Researcher: The target is Cmr5, a CRISPR type III-B protein from Chloroflexota: MTEQYTRQQTLQQRRAAHAWACVEQVPASIQKKYGSLVRGLPALVQSDGLGQTLAFLKAKAGGNADKEHMVAYNHIADWVSTELQADGDLLTWLLGRSTADYRRATAEALAYLNWLKRFAEAKGWQEEGQ

The starting nanobody, numbered sequentially like the target, is: QVQLQESGGGLVQAGGSLRLSCAASGSIFSSDAMGWYRQAPGKEREFVATIFGLKIAKYADSVKGRFTISRDNAKNTVYLQMNSLKPEDTAVYYCAVGGLLPGDGTIKFEYWGQGTQVTVSS

Here is the predicted structure of the unmutated complex.
Amino acid sequence: MTEQYTRQQTLQQRRAAHAWACVEQVPASIQKKYGSLVRGLPALVQSDGLGQTLAFLKAKAGGNADKEHMVAYNHIADWVSTELQADGDLLTWLLGRSTADYRRATAEALAYLNWLKRFAEAKGWQEEGQ
Amino acid sequence: QVQLQESGGGLVQAGGSLRLSCAASGSIFSSDAMGWYRQAPGKEREFVATIFGLKIAKYADSVKGRFTISRDNAKNTVYLQMNSLKPEDTAVYYCAVGGLLPGDGTIKFEYWGQGTQVTVSS
């Protein structure tokens, strides 16, 4: 008898599942750089805010979709945009949002980033000297 | 419970294109995986593509570069754009929904559609 999967998951389980799927797709050539980057992103969000952090990631990527900064941006944006039903680019979307939307986006980004950091740590992804 | 209805299959000549759609009803979370599998006569069901969230997609090597998976969360619908079709793509295409299992990181697809036939003539 085939048991039917019930799709009842906690929000934390859904964050973890999305983060794991994303981490599994990080190309080998940038895994150490990605790991070092995401380990520092929660603190950067807390110190500078989500909008400044997203702008930093885009600026450092310099239009290069394969750079770890853009890969991390896309992972954060996919989760946060899914949960907040944001259309288009997340950074642009945030510029016109209420304080409540901005706070909700920040809370989701931090909770999600904690999973990215944990999974990068579990895989041993860090640059030499970290 | 989730119910899945595929559409968009049909007969097409080699080199042609088709767009498959799969509408999901019932409870579905935006973070759930949606995917496409296919089965040719006498063969085992094989993976074609999956999507998590809005843009996190994975493809079988045999379709990479030709097929594109996407989803529209407002319509609870996943799409498979199939370009440059080959006779080898002939199969029944199944839509699936599932999630990552805690602790092992694999996708378990628990809900499946009834399938839509794609036939590519030479």
């Amino acid at each position: 008898m085939t048991e039917q999967y019930t799709r009842q998951q906690t929000l934390q389980q859904r964050r973890a599942a999305h983060a794991w799927a994303c981490v599994e797709q990080v190309p080998a050539s940038i895994q150490k750089k990605y790991g070092s980057l995401v380990r520092g992103l929660p603190a950067l969000v807390q110190s500078d805010g989500l909008g400044q952090t997203l702008a930093f990631l885009k600026a450092k990527a310099g239009g290069n979709a394969d750079k770890e900064h853009m890969v991390a941006y896309n992972h954060i944006a996919d989760w946060v945009s899914t949960e907040l039903q944001a259309d288009g680019d997340l950074l642009t979307w945030l510029l016109g949002r209420s304080t409540a939307d901005y706070r909700r986006a920040t809370a989701e980004a931090l909770a999600y980033l904690n999973w990215l950091k944990r999974f990068a740590e579990a895989k041993g992804w860090q640059e030499e000297g970290q | 419970q989730v119910q899945l209805q595929e559409s968009g299959g049909g007969l097409v000549q080699a080199g042609g294109s088709l767009r498959l759609s799969c509408a999901a009803s019932g409870s579905i979370f935006s973070s759930d995986a949606m995917g496409w599998y296919r089965q040719a006569p006498g063969k085992e069901r094989e993976f074609v593509a999956t999507i998590f969230g809005l843009k996190i997609a994975k493809y079988a090597d045999s379709v990479k570069g030709r097929f594109t998976i996407s989803r529209d969360n407002a319509k609870n619908t996943v799409y498979l754009q199939m370009n440059s079709l080959k006779p080898e793509d002939t199969a029944v295409y199944y839509c699936a929904v599932g999630g990552l299992l805690p602790g092992d990181g694999t996708i378990k697809f628990e809900y499946w559609g009834q399938g839509t036939q794609v036939t590519v003539s030479s």

Where does it sit?

Modeller: On a mostly helical face, with CDR1 near target R7, R14 and W79, CDR2 near A21, C22 and D78, and CDR3 near A17. All structures and binding changes here are computed, not measured.

Researcher: Compared with the starting design, does F29R in CDR1 improve binding?

Modeller: No, predicted binding declines. Binder F29 rests against target R7 and R14, whereas the mutant has no reliable pose. An aromatic ring can lie along arginines, while another positive charge probably repels them.

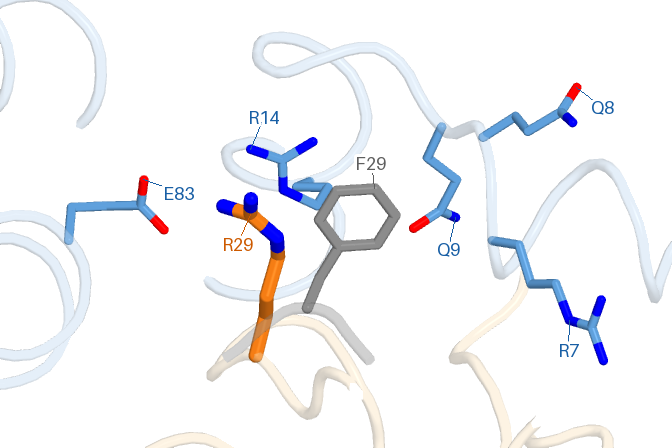
F29R near target R7, R14 and E83, with the old side chain gray, the new one orange and target residues blue. In every panel, a dashed line is a polar contact in that particular model; the discussion ignores those that don't recur across predictions.

Researcher: Rate A57I in CDR2: helps, hurts or neutral?

Modeller: It hurts, by prediction. Binder A57 only grazes target Q25, and isoleucine leaves the placement uncertain. So slight a contact doesn't explain the loss.

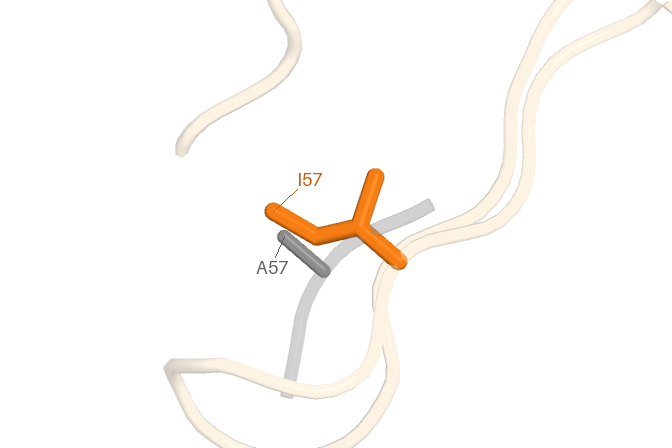
A57I, with no target residue close enough to draw.

Researcher: Would L54V in CDR2 bind more weakly or more strongly?

Modeller: More weakly, the model suggests. The backbone of binder L54 hydrogen-bonds to target D78, and the valine design finds no dependable pose. A shorter side chain branching beside the backbone may suit this loop poorly.

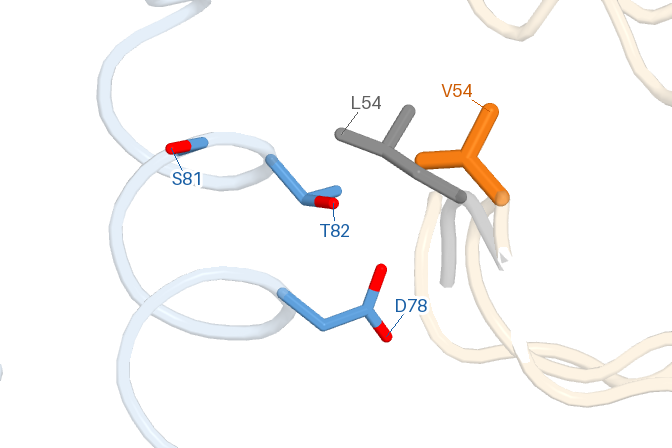
L54V beside target D78, S81 and T82.

Researcher: I'm considering ordering D32N, in CDR1. Better or worse?

Modeller: Better; predicted binding improves. Binder D32 loses its salt bridge to target R7, asparagine finds no steady partner, and binder S30 stops packing on target T82. These losses don't explain the gain, but this design becomes the parent sequence, the basis for further mutations and comparisons.

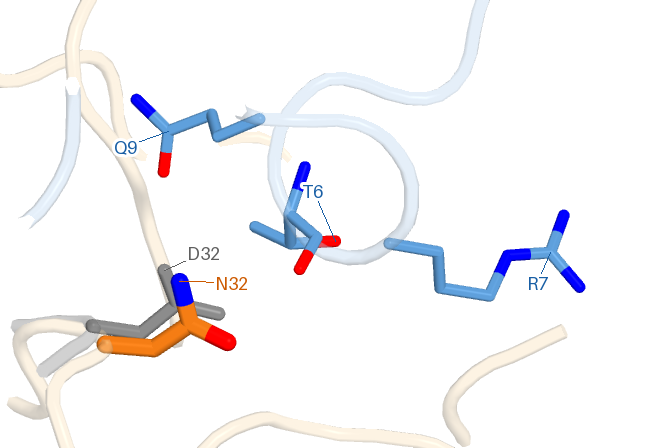
D32N near target T6, R7 and Q9.

Researcher: Do F29Y, S31D and G53D together make a weaker binder?

Modeller: Yes, far weaker in the prediction, with no trustworthy pose. In the parent, F29 lies against target R14, S31 hydrogen-bonds to R14 and E83 and touches W79, and G53 in CDR2 skims H18, D78 and T82. The new aspartates may repel target E83 and D78, though no mutation can be blamed individually.

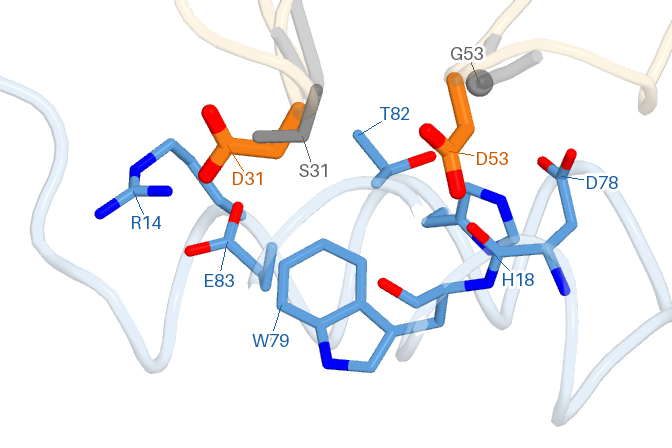
S31D and G53D laid onto the parent's pose, near target R14, D78, W79 and E83.

Researcher: Hypothetically, would F52E in CDR2 make binding worse or better?

Modeller: Much worse, as modelled. Binder F52 covers target A21, and with glutamate no convincing pose emerges. Replacing a ring with a charge over that nonpolar methyl group probably costs both packing and hydration.

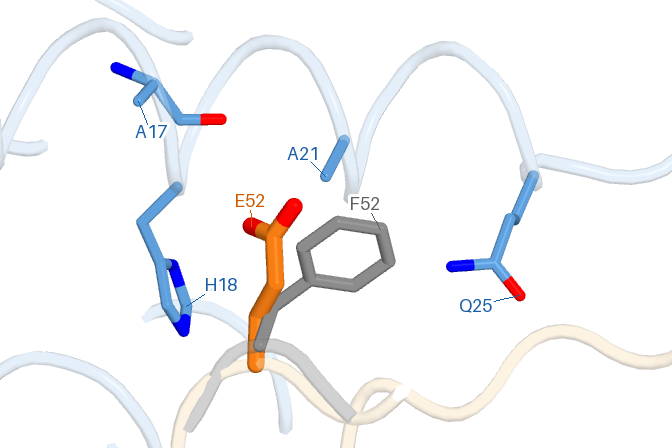
F52E laid onto the parent's pose, near target A17, H18 and A21.

Researcher: Does F29Y with E110F improve on the parent sequence?

Modeller: No, predicted binding falls sharply. Binder F29 packs against target R14 and E110 in CDR3 brushes Y5, but the double mutant can't be placed reliably. Both designs containing Y29 fare poorly, which casts suspicion on its added hydroxyl without isolating it.

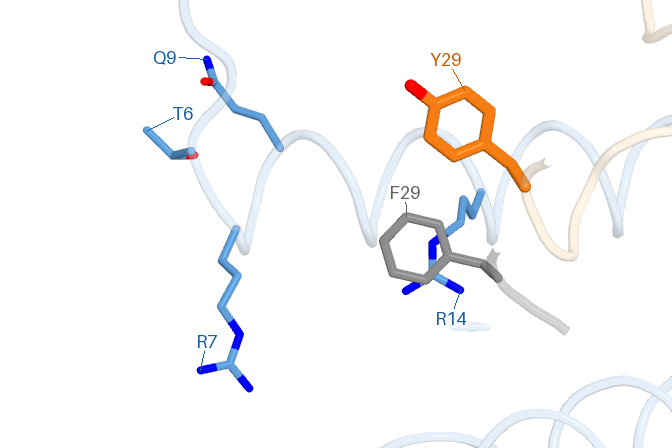
F29Y near target R7, Q9 and R14.

Researcher: How does L54R rate?

Modeller: It helps greatly, by prediction. Like leucine, binder R54 keeps the backbone hydrogen bond to target D78 and packs on S81 and T82. It adds hydrogen bonds to the target backbone at S81 and A86, probably because arginine has both reach and donors for exposed carbonyls. The pose shifts, bringing binder F52 onto target A17 and H18, and binder K58 into a salt bridge with E24. This is the new parent sequence.

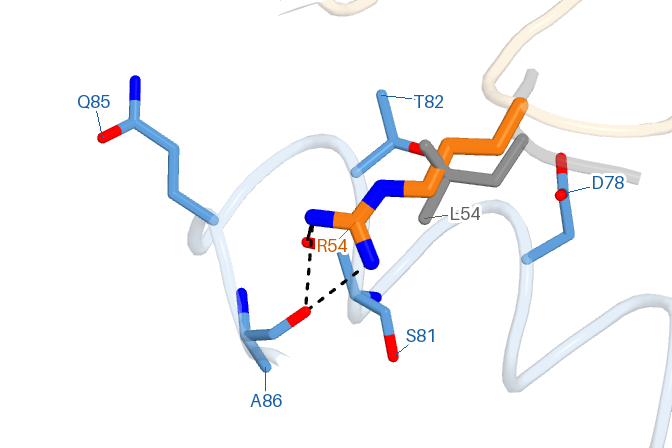
L54R beside target D78, S81, T82 and A86.

Researcher: Would S31D with L101Y bind more weakly or more strongly?

Modeller: Far more weakly, the model expects, and the pose becomes uncertain. In the parent, S31 bonds to target R14 and E83 beside W79, while L101 in CDR3 just reaches A16. Serine's hydroxyl can donate and accept hydrogen bonds, whereas aspartate would face E83 with a like charge. The tyrosine could also contribute.

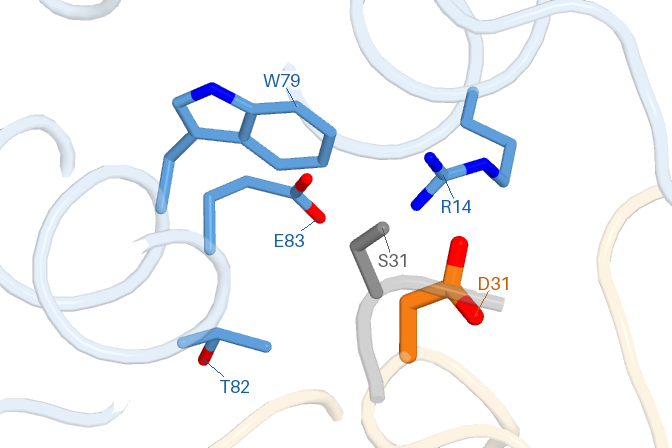
S31D among target R14, W79, T82 and E83.

Researcher: Would N32D with E110L be a better or worse order than the parent?

Modeller: Better; computed binding improves. Binder N32 only skirts target Q8, Q9 and R14, but the restored aspartate forms a salt bridge, this time with R14. Binder position 110 goes from brushing Y5, R7, Q8 and Q9 to brushing Y5 alone. Elsewhere, binder S30 bonds to the backbone of target T82, S31 packs on E83, and L100 meets Y5. The credit can't be divided, and both mutations enter the parent sequence.

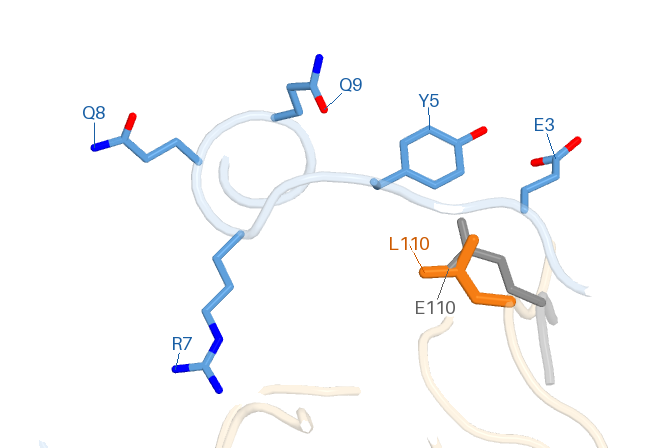
E110L near target Y5, R7, Q8 and Q9.

Researcher: Does A57I weaken this parent?

Modeller: Yes, predicted binding is much weaker. Binder A57 now makes a backbone hydrogen bond to target Q25, and the mutant has no secure pose. Isoleucine could make the same bond, so the contact leaves the cause unclear.

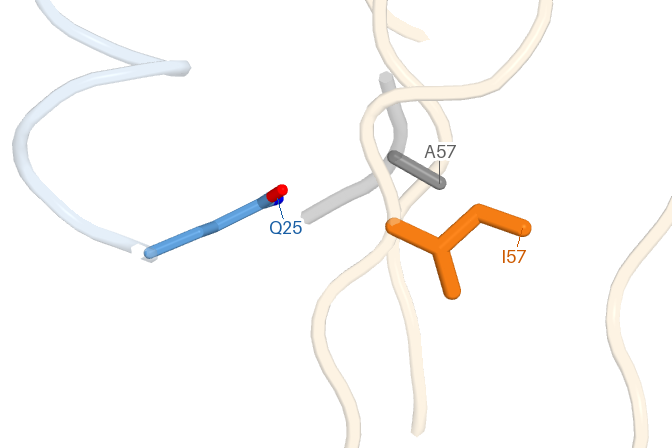
A57I beside target Q25.

Researcher: Suppose S30P, A57I and L100N come together. Worse or better?

Modeller: Better, as modelled, and all three carry forward. In CDR1, P30 trades serine's bond to target T82 for packing on Q85. Binder I57 keeps the backbone bond to Q25, while N100 in CDR3 gives up leucine's packing on Y5 and Q13. Binder G105 gains a backbone hydrogen bond to target W20, but the S31 packing on E83, the D32 salt bridge and the R54 packing on T82 disappear. No single mutation earns the credit, and isoleucine's effect seems to depend on its companions.

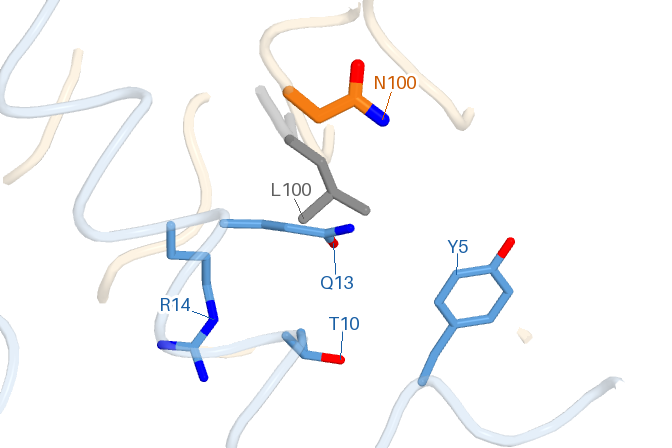
L100N near target Y5, T10, Q13 and R14.

Researcher: Does I56F with L101F improve binding?

Modeller: No, it declines steeply in the prediction, leaving no credible pose. Binder I56 in CDR2 fits against target A21, C22 and D78, and L101 now nestles against A16, A17, W20 and F119. Both mutations stay hydrophobic, so one or both rings may simply be the wrong size or shape.

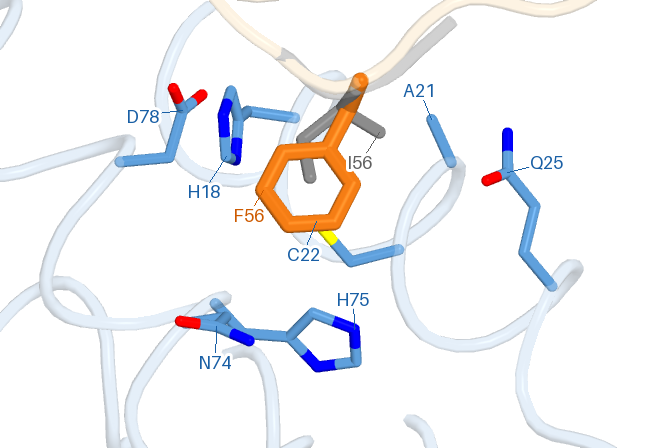
I56F among target H18, A21, C22, H75 and D78.

Researcher: Rate P30L: helps, hurts or neutral?

Modeller: It hurts badly, by prediction. Either residue packs against target Q85, so the contacts don't account for it. Proline's rigidity may help hold CDR1 in shape.

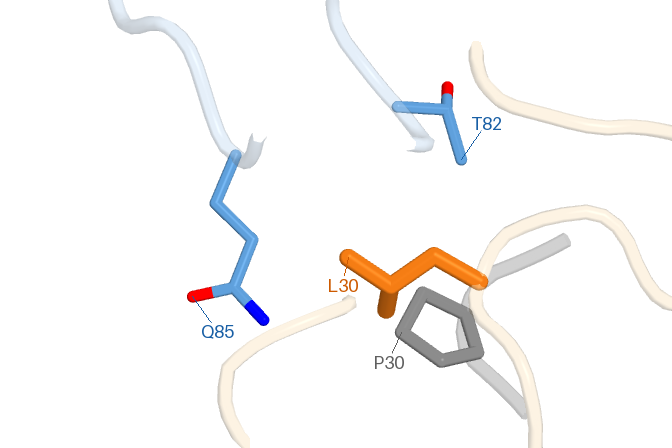
P30L beside target T82 and Q85.

Researcher: Would P102L in CDR3 bind more weakly or more strongly?

Modeller: More strongly, the model suggests, so it is kept. Neither residue holds a steady target contact, but binder R54 regains its packing on target T82. The benefit may be indirect, perhaps through a change in loop shape.

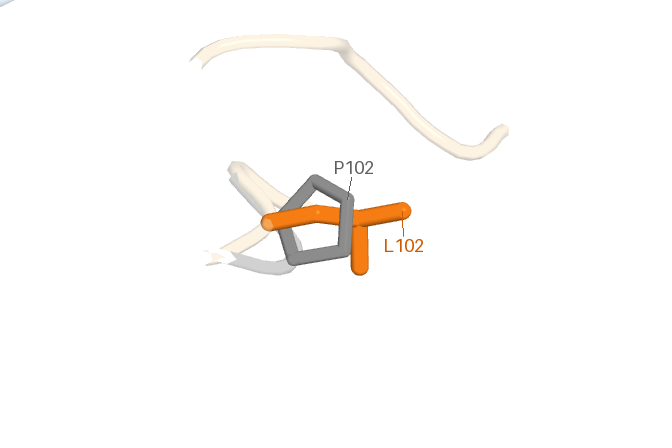
P102L, with no target residue close enough to draw.

Researcher: Which design is best overall?

Modeller: That last one, carrying S30P, L54R, A57I, L100N, P102L and E110L. It is predicted to bind far better than the start, with a confidently modelled interface: QVQLQESGGGLVQAGGSLRLSCAASGSIFPSDAMGWYRQAPGKEREFVATIFGRKIIKYADSVKGRFTISRDNAKNTVYLQMNSLKPEDTAVYYCAVGGNLLGDGTIKFLYWGQGTQVTVSS

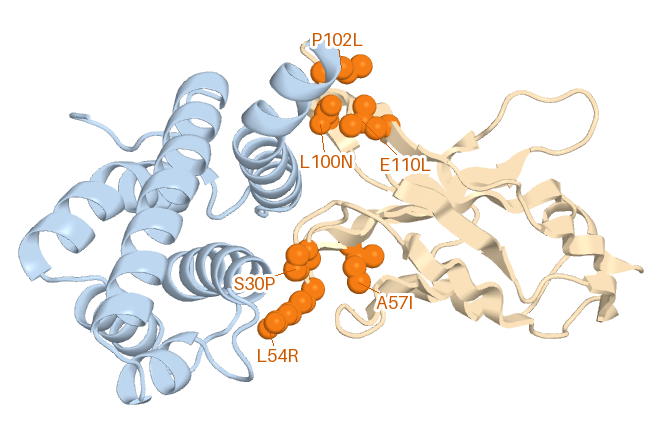
The final complex, target pale blue and binder pale orange, with side chains that differ from the start as orange spheres.

Researcher: What does this target want from a binder?

Modeller: The predictions favor a hydrophobic center with well-matched polar edges. Binder F52 supplies a ring over target A17, H18 and A21, and the aliphatic I56 and L101 fit around C22 and W20 respectively. The clearest single gain is a long hydrogen-bond donor, R54, reaching the target backbone at S81 and A86. Binder K58 pairs with target E24, while the backbone at binder 54, 55 and 57 bonds to D78 and Q25.

In CDR1, they favor a rigid P30 and, around target R14, an aromatic F29 and a small hydroxyl at S31. Binder D32 ends up paired with R14 too, though its value depends on context.

They disfavor arginine at binder 29, glutamate at 52, valine at 54, leucine at 30, and isoleucine at 57 on its own. Tyrosine at 29, aspartate at 31 or 53, and rings at 56, 101 or 110 also look risky, but that evidence comes only from combined mutations.